# Mutating a minibinder against a Mov34/MPN/PAD-1 family protein

The target was a Mov34/MPN/PAD-1 family protein from Chitinophagaceae.

Target sequence: MKFVNKETGLQLIISEELVLKIAGYGINNYPKEFGGLLLGRYTSDNKVVIVEDIILPQKYKSSKYCFERGSEGLKEILELKYNASPSLIYVGEWHTHPDGPADPSRTDIKAMSELANDKNVLITNPVLMILEIRKKDYKMALYFYYTNKLLQYHLSDKRKETIIREDSIDFPIKME

Starting binder: SIEEFKREVLDELRRILGDGEEGRELLAQAEREIEAYDEDSDDEEARVAINTIKFYALMMFYLER

The two are predicted to dock like this:
């Protein structure tokens, strides 16, 4: 699946299989919020983020209204994923809104702003994936931090074709 | 050039990671890993790899604080 923000030209690639896996975690935790980290890689120009895996939290707080994860064990898992083949790094976060819209809350916006503006973190456009979860259904919205606000990726209407910009990266082009 | 890009990334990492013990260790790791790439490397592949090394080092530094 390919998503684009037309204002910036920034793109996100994620397989349908991974989206369904994430949604499955959200449905299994319904009616509580749940979430984790997004792992992936960037193209050489940093204009395309390829989301390829997730990390689930070891410790977290959740309810119908919030999700807060701890950082316990996170460094070790990130090191393991970095040293894997292919190497995967932090590219963002995901969480669910049970029976609620996939719009970012004020808290979500603040958390992403703090991450993106930290002088020690140069993830220029971290991803925020929010899933609206119902009992048997989900809706997904993909956001990224850009300058001082969250912008949204939208599903591209592109045909089945390989993205040429990433010579060494195989995009998950849907078989349709 | 790849050598210019390596220098730019390492300069940025030195500025951000600082002189603390944790920052020095992360910088040393990044320097060793970036060394694998030179003018004979595929330009696109090398730039992706060097960017990955940079983002990893910065995230690990963020988490250690």
């Amino acid at each position: 699946m390919k998503f684009v923000n037309k204002e910036t030209g920034l793109q996100l690639i994620i397989s349908e299989e991974l989206v369904l896996k994430i949604a499955g975690y959200g449905i299994n935790n319904y009616p509580k919020e749940f979430g984790g980290l997004l792992l992936g890689r960037y193209t050489s120009d940093n204009k395309v983020v390829i989301v390829e895996d997730i990390i689930l939290p070891q410790k977290y707080k959740s309810s119908k209204y919030c999700f807060e994860r701890g950082s316990e064990g996170l460094k070790e898992i990130l090191e393991l994923k970095y040293n894997a083949s292919p190497s995967l790094i932090y590219v963002g976060e995901w969480h669910t809104h049970p029976d609620g819209p996939a719009d970012p809350s004020r808290t979500d916006i603040k958390a992403m702003s703090e991450l993106a503006n930290d002088k020690n973190v140069l993830i220029t456009n971290p991803v925020l994936m929010i899933l609206e979860i119902r009992k048997k259904d989900y809706k997904m919205a993909l956001y990224f931090y850009y300058t001082n606000k969250l912008l949204q990726y939208h599903l591209s209407d592109k045909r089945k074709e390989t993205i040429i910009r990433e010579d060494s990266i195989d995009f998950p082009i849907k078989m349709e | 050039s790849i050598e210019e890009f390596k220098r730019e990334v390492l300069d940025e990492l030195r500025r951000i990671l600082g002189d603390g013990e944790e920052g020095r260790e992360l910088l040393a790791q990044a320097e060793r890993e970036i060394e694998a790439y030179d003018e004979d490397s595929d330009d696109e592949e090398a730039r992706v790899a060097i960017n990955t090394i940079k983002f990893y080092a910065l995230m690990m530094f963020y988490l250690e604080r």

Every structure and outcome here was computed, and none was confirmed by experiment.

## Helix 1 and the middle of helix 3

The first design carried E12F, replacing a glutamate in the binder's helix 1 that lay against target L122. This variant was predicted to bind far less tightly than the starting design. No reliable pose emerged, so I can only suggest that the position tolerates a flexible, charged side chain better than a rigid ring.

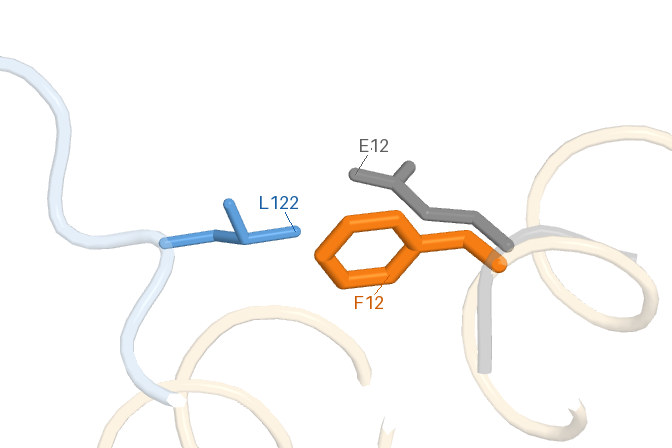
E12F near target L122, with the variant laid onto the earlier pose, the old side chain in gray, the new one in orange and the target in blue. Each close-up shows one of several predicted models, with close polar atoms joined by dashes; the text counts only contacts that most of the models share.

F55Y added a hydroxyl to a helix 3 ring that rested on target Y42, N46 and I89. Its predicted engagement of the target was comparable to that of the start, which remained the best design so far. The tyrosine kept Y42 and I89 and exchanged the packing on N46 for a hydrogen bond to target T124, apparently an even trade.

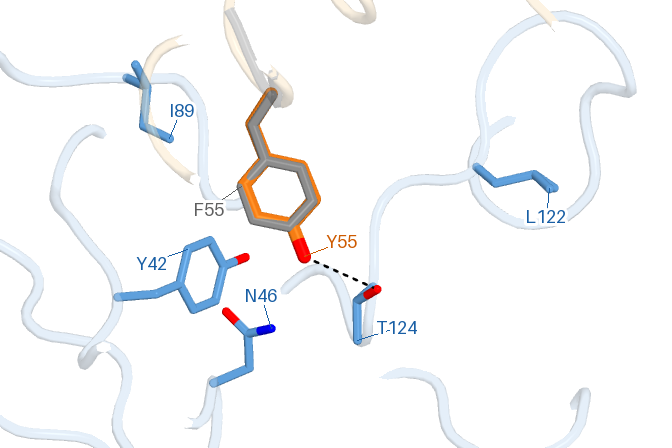
F55Y with target Y42, N46, I89 and T124.

The next design removed that ring with F55A and, with E33D, shortened a helix 2 glutamate that both packed against and hydrogen-bonded to target Y82. Together they lowered the predicted affinity. D33 kept only the hydrogen bond, A55 merely grazed target I89, and the binder lost its contacts from E12 to L122 and from N51 to N46. Lost packing is the likely cause, though either mutation could be responsible.

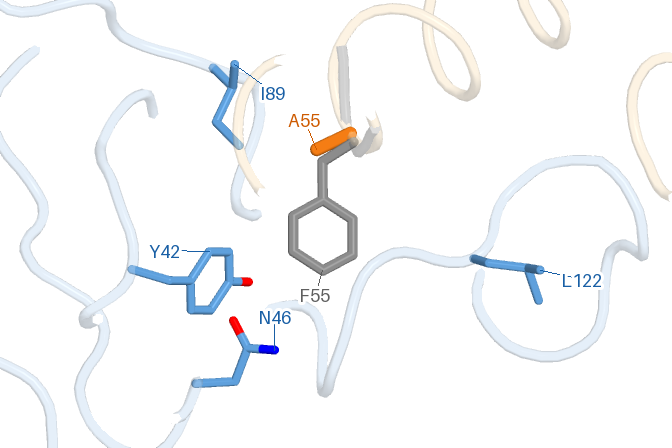
F55A with target Y42, N46 and I89.

## The two ends of helix 3 and the Y82 face

E12W altered the glutamate beside target L122, while Y62F took the hydroxyl off a ring lying against target L115, D118 and V121. The pair was predicted to bind much more weakly and could not be placed with confidence. After E12F, I would suspect the tryptophan, but Y62F was never tried alone.

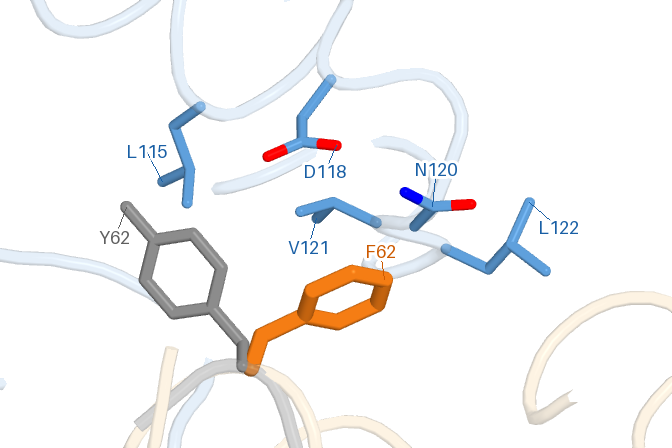
Y62F with target L115, D118 and V121.

Y56F removed the hydroxyl from the binder tyrosine that sat on target E79 and Y82. Modelled engagement was essentially unchanged, and the mutation was not kept. The phenylalanine held both contacts and added target I89, while binder M60 reached target E79. In this background the ring seemed to be enough.

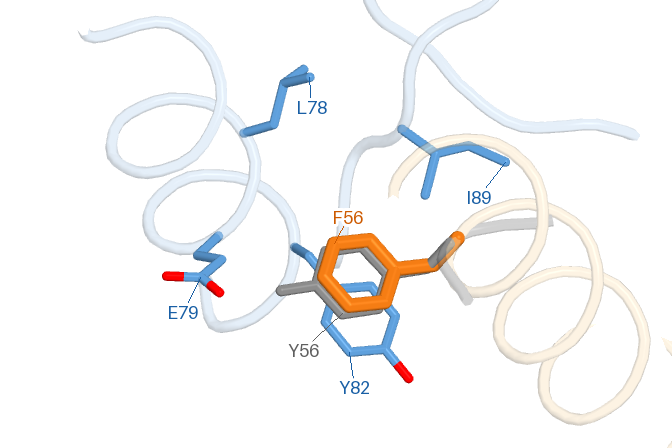
Y56F with target E79, Y82 and I89.

E33L and V48L put leucines in place of the glutamate bonded to target Y82 and the valine touching target S44. With both introduced, predicted affinity fell sharply, and no dependable pose was found. Leucine cannot make the hydrogen bond to Y82, and a larger residue might crowd S44, but the two effects cannot be separated.

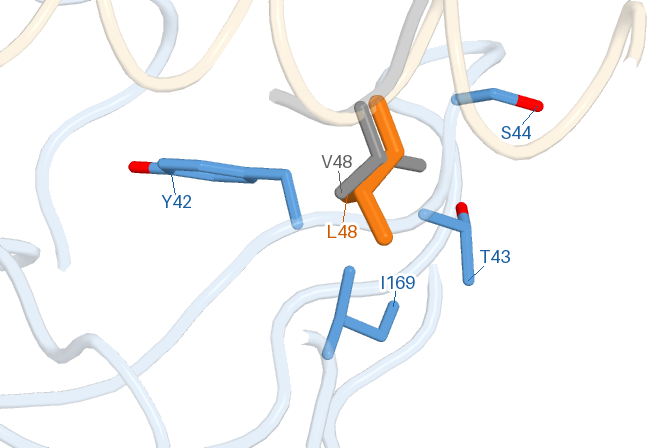
V48L with target Y42, T43 and S44.

N51Q lengthened by one methylene a helix 3 amide that hydrogen-bonded to target N46. The variant was predicted to bind more tightly and became the best design so far. Q51 kept the bond to N46 and made another to the backbone of target S44. The extra reach probably let one amide serve two partners in this polar loop.

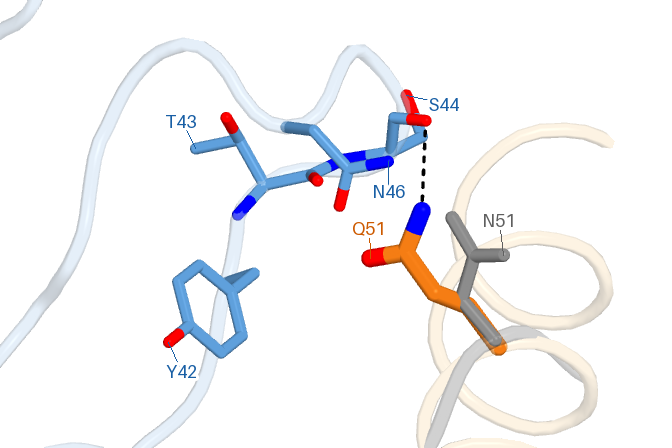
N51Q with target S44 and N46.

## The hydrophobic patch and its borders

On that background, M59F replaced a binder methionine that contacted target Y90 and I123. Predicted engagement improved, and the mutation was carried forward with N51Q. F59 lay against target L78 and Y90; elsewhere, binder Y56 picked up target I89 and binder R65 formed a salt bridge with target D118. A flat, rigid ring plausibly fills this hydrophobic patch better than a flexible chain.

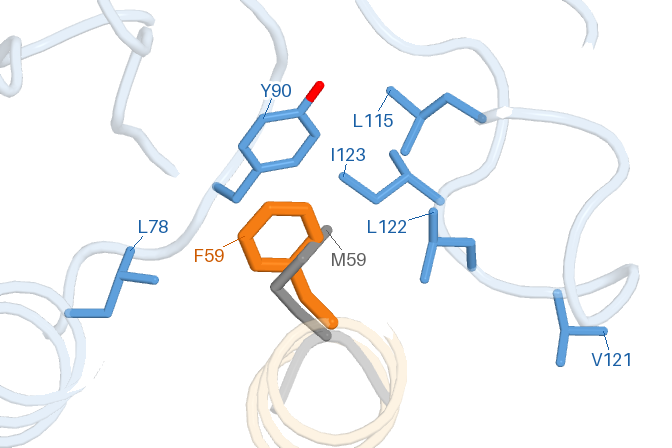
M59F with target L78, Y90 and I123.

F61I changed a binder ring that by then only brushed target K119. Predicted affinity was conserved, so F61 stayed. The isoleucine made a similarly faint contact with target N120, as one might expect at the edge of an interface.

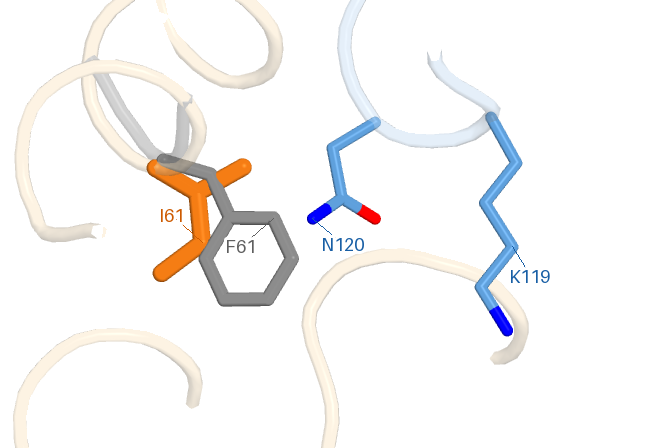
F61I with target K119 and N120.

Y56I and F59L made two binder rings aliphatic, the first having touched target E79, Y82 and I89, the second L78 and Y90. This variant was predicted to bind less tightly than the best design so far. I56 contacted L78, E79 and Y82, and L59 kept both partners, but the pose shifted. Binder E44 lost its bond to target S44, and binder E33 left Y82 to pair with target K75, close to the like charge of E79. The rings may help set the binder's position, although neither mutation was isolated.

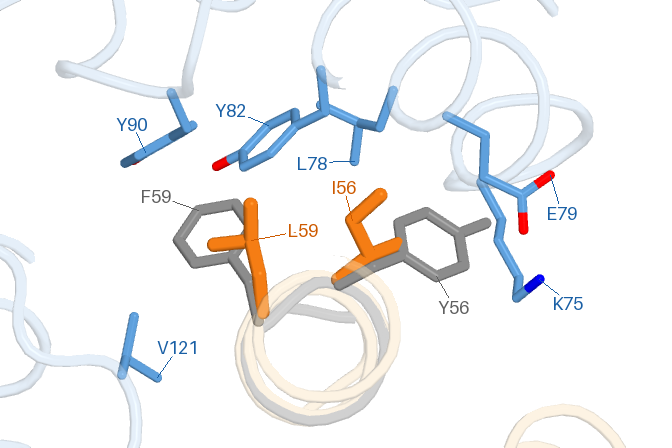
Y56I and F59L with target L78, E79, Y82 and Y90, with the old binder laid onto the new pose.

## The loops around N46 and N120

Q51Y put an aromatic ring where the binder's glutamine bonded to target N46 and the S44 backbone. Modelled engagement was greatly reduced, with no trustworthy pose. Since asparagine and glutamine both fitted here, tyrosine was probably too bulky or unable to reproduce an amide's hydrogen bonds.

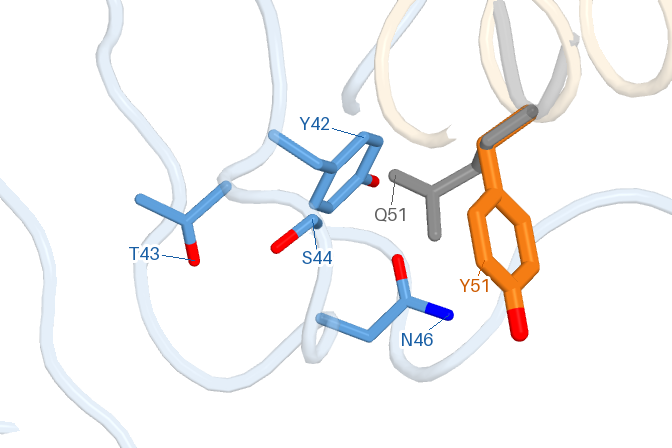
Q51Y with target S44 and N46, with the variant laid onto the earlier pose.

R65K changed the binder's last residue, which formed a salt bridge with target D118. With lysine in place, predicted affinity was about the same, and the arginine was retained. The salt bridge survived, suggesting that either positive side chain would serve.

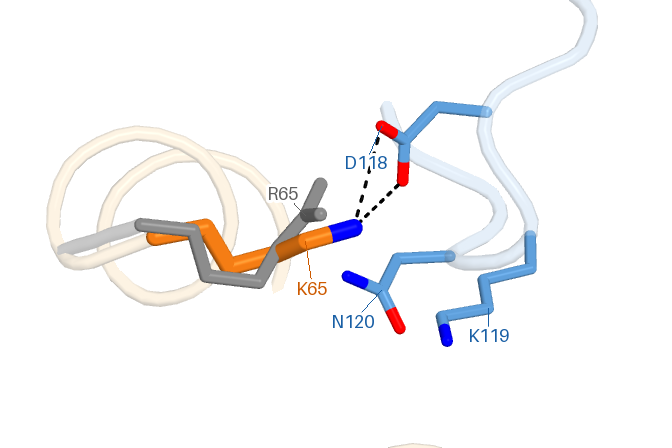
R65K with target D118.

I16L swapped isomers at a helix 1 position that scarcely reached target K119. The variant was predicted to bind about as tightly as the best design so far and was not adopted. L16 grazed target K119 and N120, and binder E64 gained packing on target K75. Side-chain branching seemed to matter little at so loose a contact.

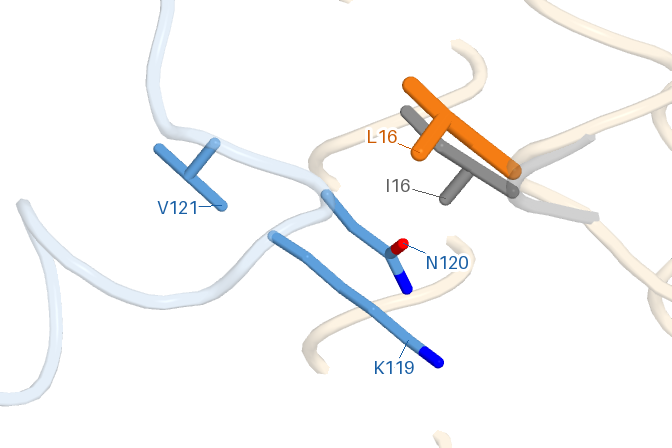
I16L with target K119 and N120.

F55Y then returned together with L58A. Binder F55 had been resting on target Y42, N46, I89 and I123, and binder L58 on target L122. Predicted engagement improved, making this the best design so far. Y55 hydrogen-bonded to N46 and packed against Y42, I89, L122 and I123, while A58 touched N120 and L122. Target N120 also gained a backbone hydrogen bond with binder I16 and a contact with binder Y62.

The smaller residue at 58 may have let the target's loop settle closer. F55Y alone had been neutral, but in an earlier background, so the gain belongs to the pair.

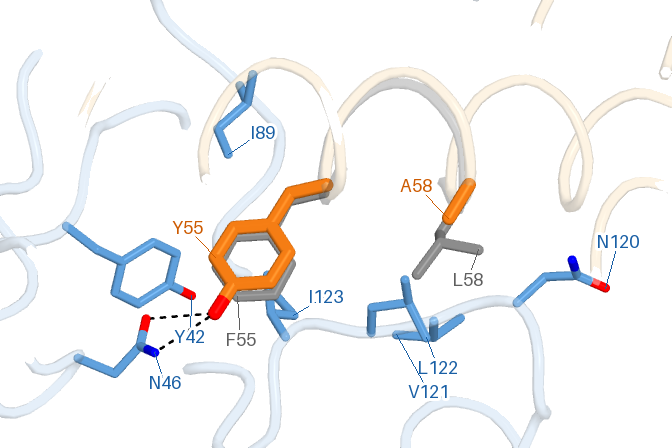
F55Y and L58A with target N46, I89, N120, L122 and I123.

## The Y82 face and a binder loop

Y56F was tried again on this new background, where the tyrosine touched target E79, Y82 and I89. This time predicted affinity was compromised. F56 kept all three contacts, yet target N120 lost its hydrogen bonds with binder R65 and the I16 backbone, and binder T52 lost target I89. The local contacts do not explain this; perhaps the hydroxyl mattered only once the binder sat in its newer arrangement.

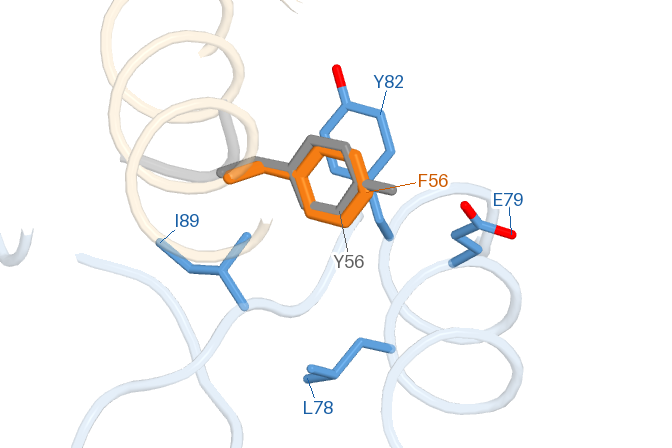
Y56F with target E79, Y82 and I89.

D38N neutralized an aspartate in a binder loop that had no stable contact with the target. The variant was predicted to bind less tightly than the best design so far and was dropped. N38 made no stable contact either, but target N120 lost the same two hydrogen bonds and its packing with binder Y62. The effect was presumably indirect, and the contacts do not reveal how it arose.

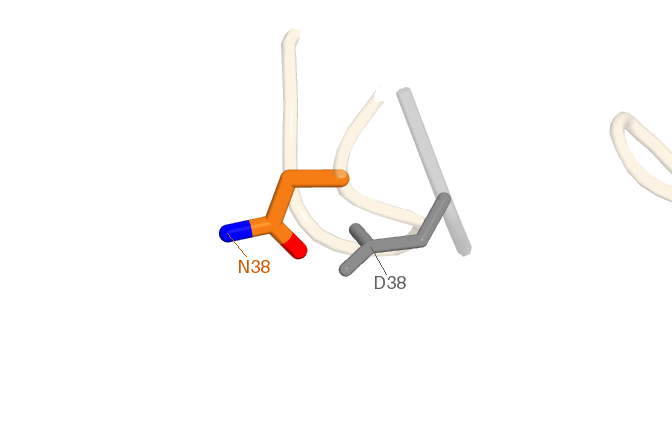
D38N, with no target residue close enough to be drawn.

## What the target wants

The best design overall carried N51Q, F55Y, L58A and M59F. It was predicted to bind far better than the start, with a confidently modelled interface.

Final binder: SIEEFKREVLDELRRILGDGEEGRELLAQAEREIEAYDEDSDDEEARVAIQTIKYYAAFMFYLER

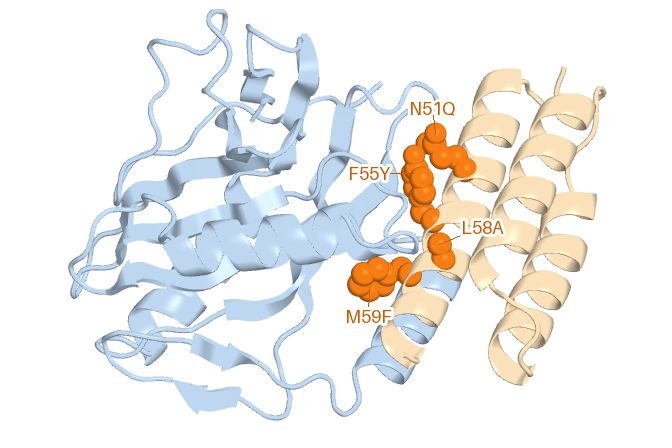
The final complex, with the target in pale blue, the binder in pale orange and side chains that differ from the start as orange spheres.

The predictions favor an interface carried by helix 3, with aromatic rings at its center. Binder position 59 did best as phenylalanine against target L78 and Y90, and 56 as tyrosine against E79, Y82 and I89. Tyrosine at 55, packing on Y42 and I89 and bonding to N46, was favored together with alanine at 58 beside N120 and L122. Binder M60, Y62 and L63 extended the packing, though none was mutated alone.

Around that core, the predictions favor polar partners: glutamine at 51 for target N46 and the neighboring backbone, and a positive charge at 65 for D118. Binder E33, E44 and E64 paired with target Y82, S44 and K75, respectively. Positions 16 and 61 tolerated the hydrophobic swaps tried.

The models argue against aromatic rings at 12 or 51, leucines at 33 and 48 together, and the paired mutations that removed rings at 55, 56 or 59. They also favor keeping D38 and the hydrogen bonds to target N120, which disappeared even with distant mutations.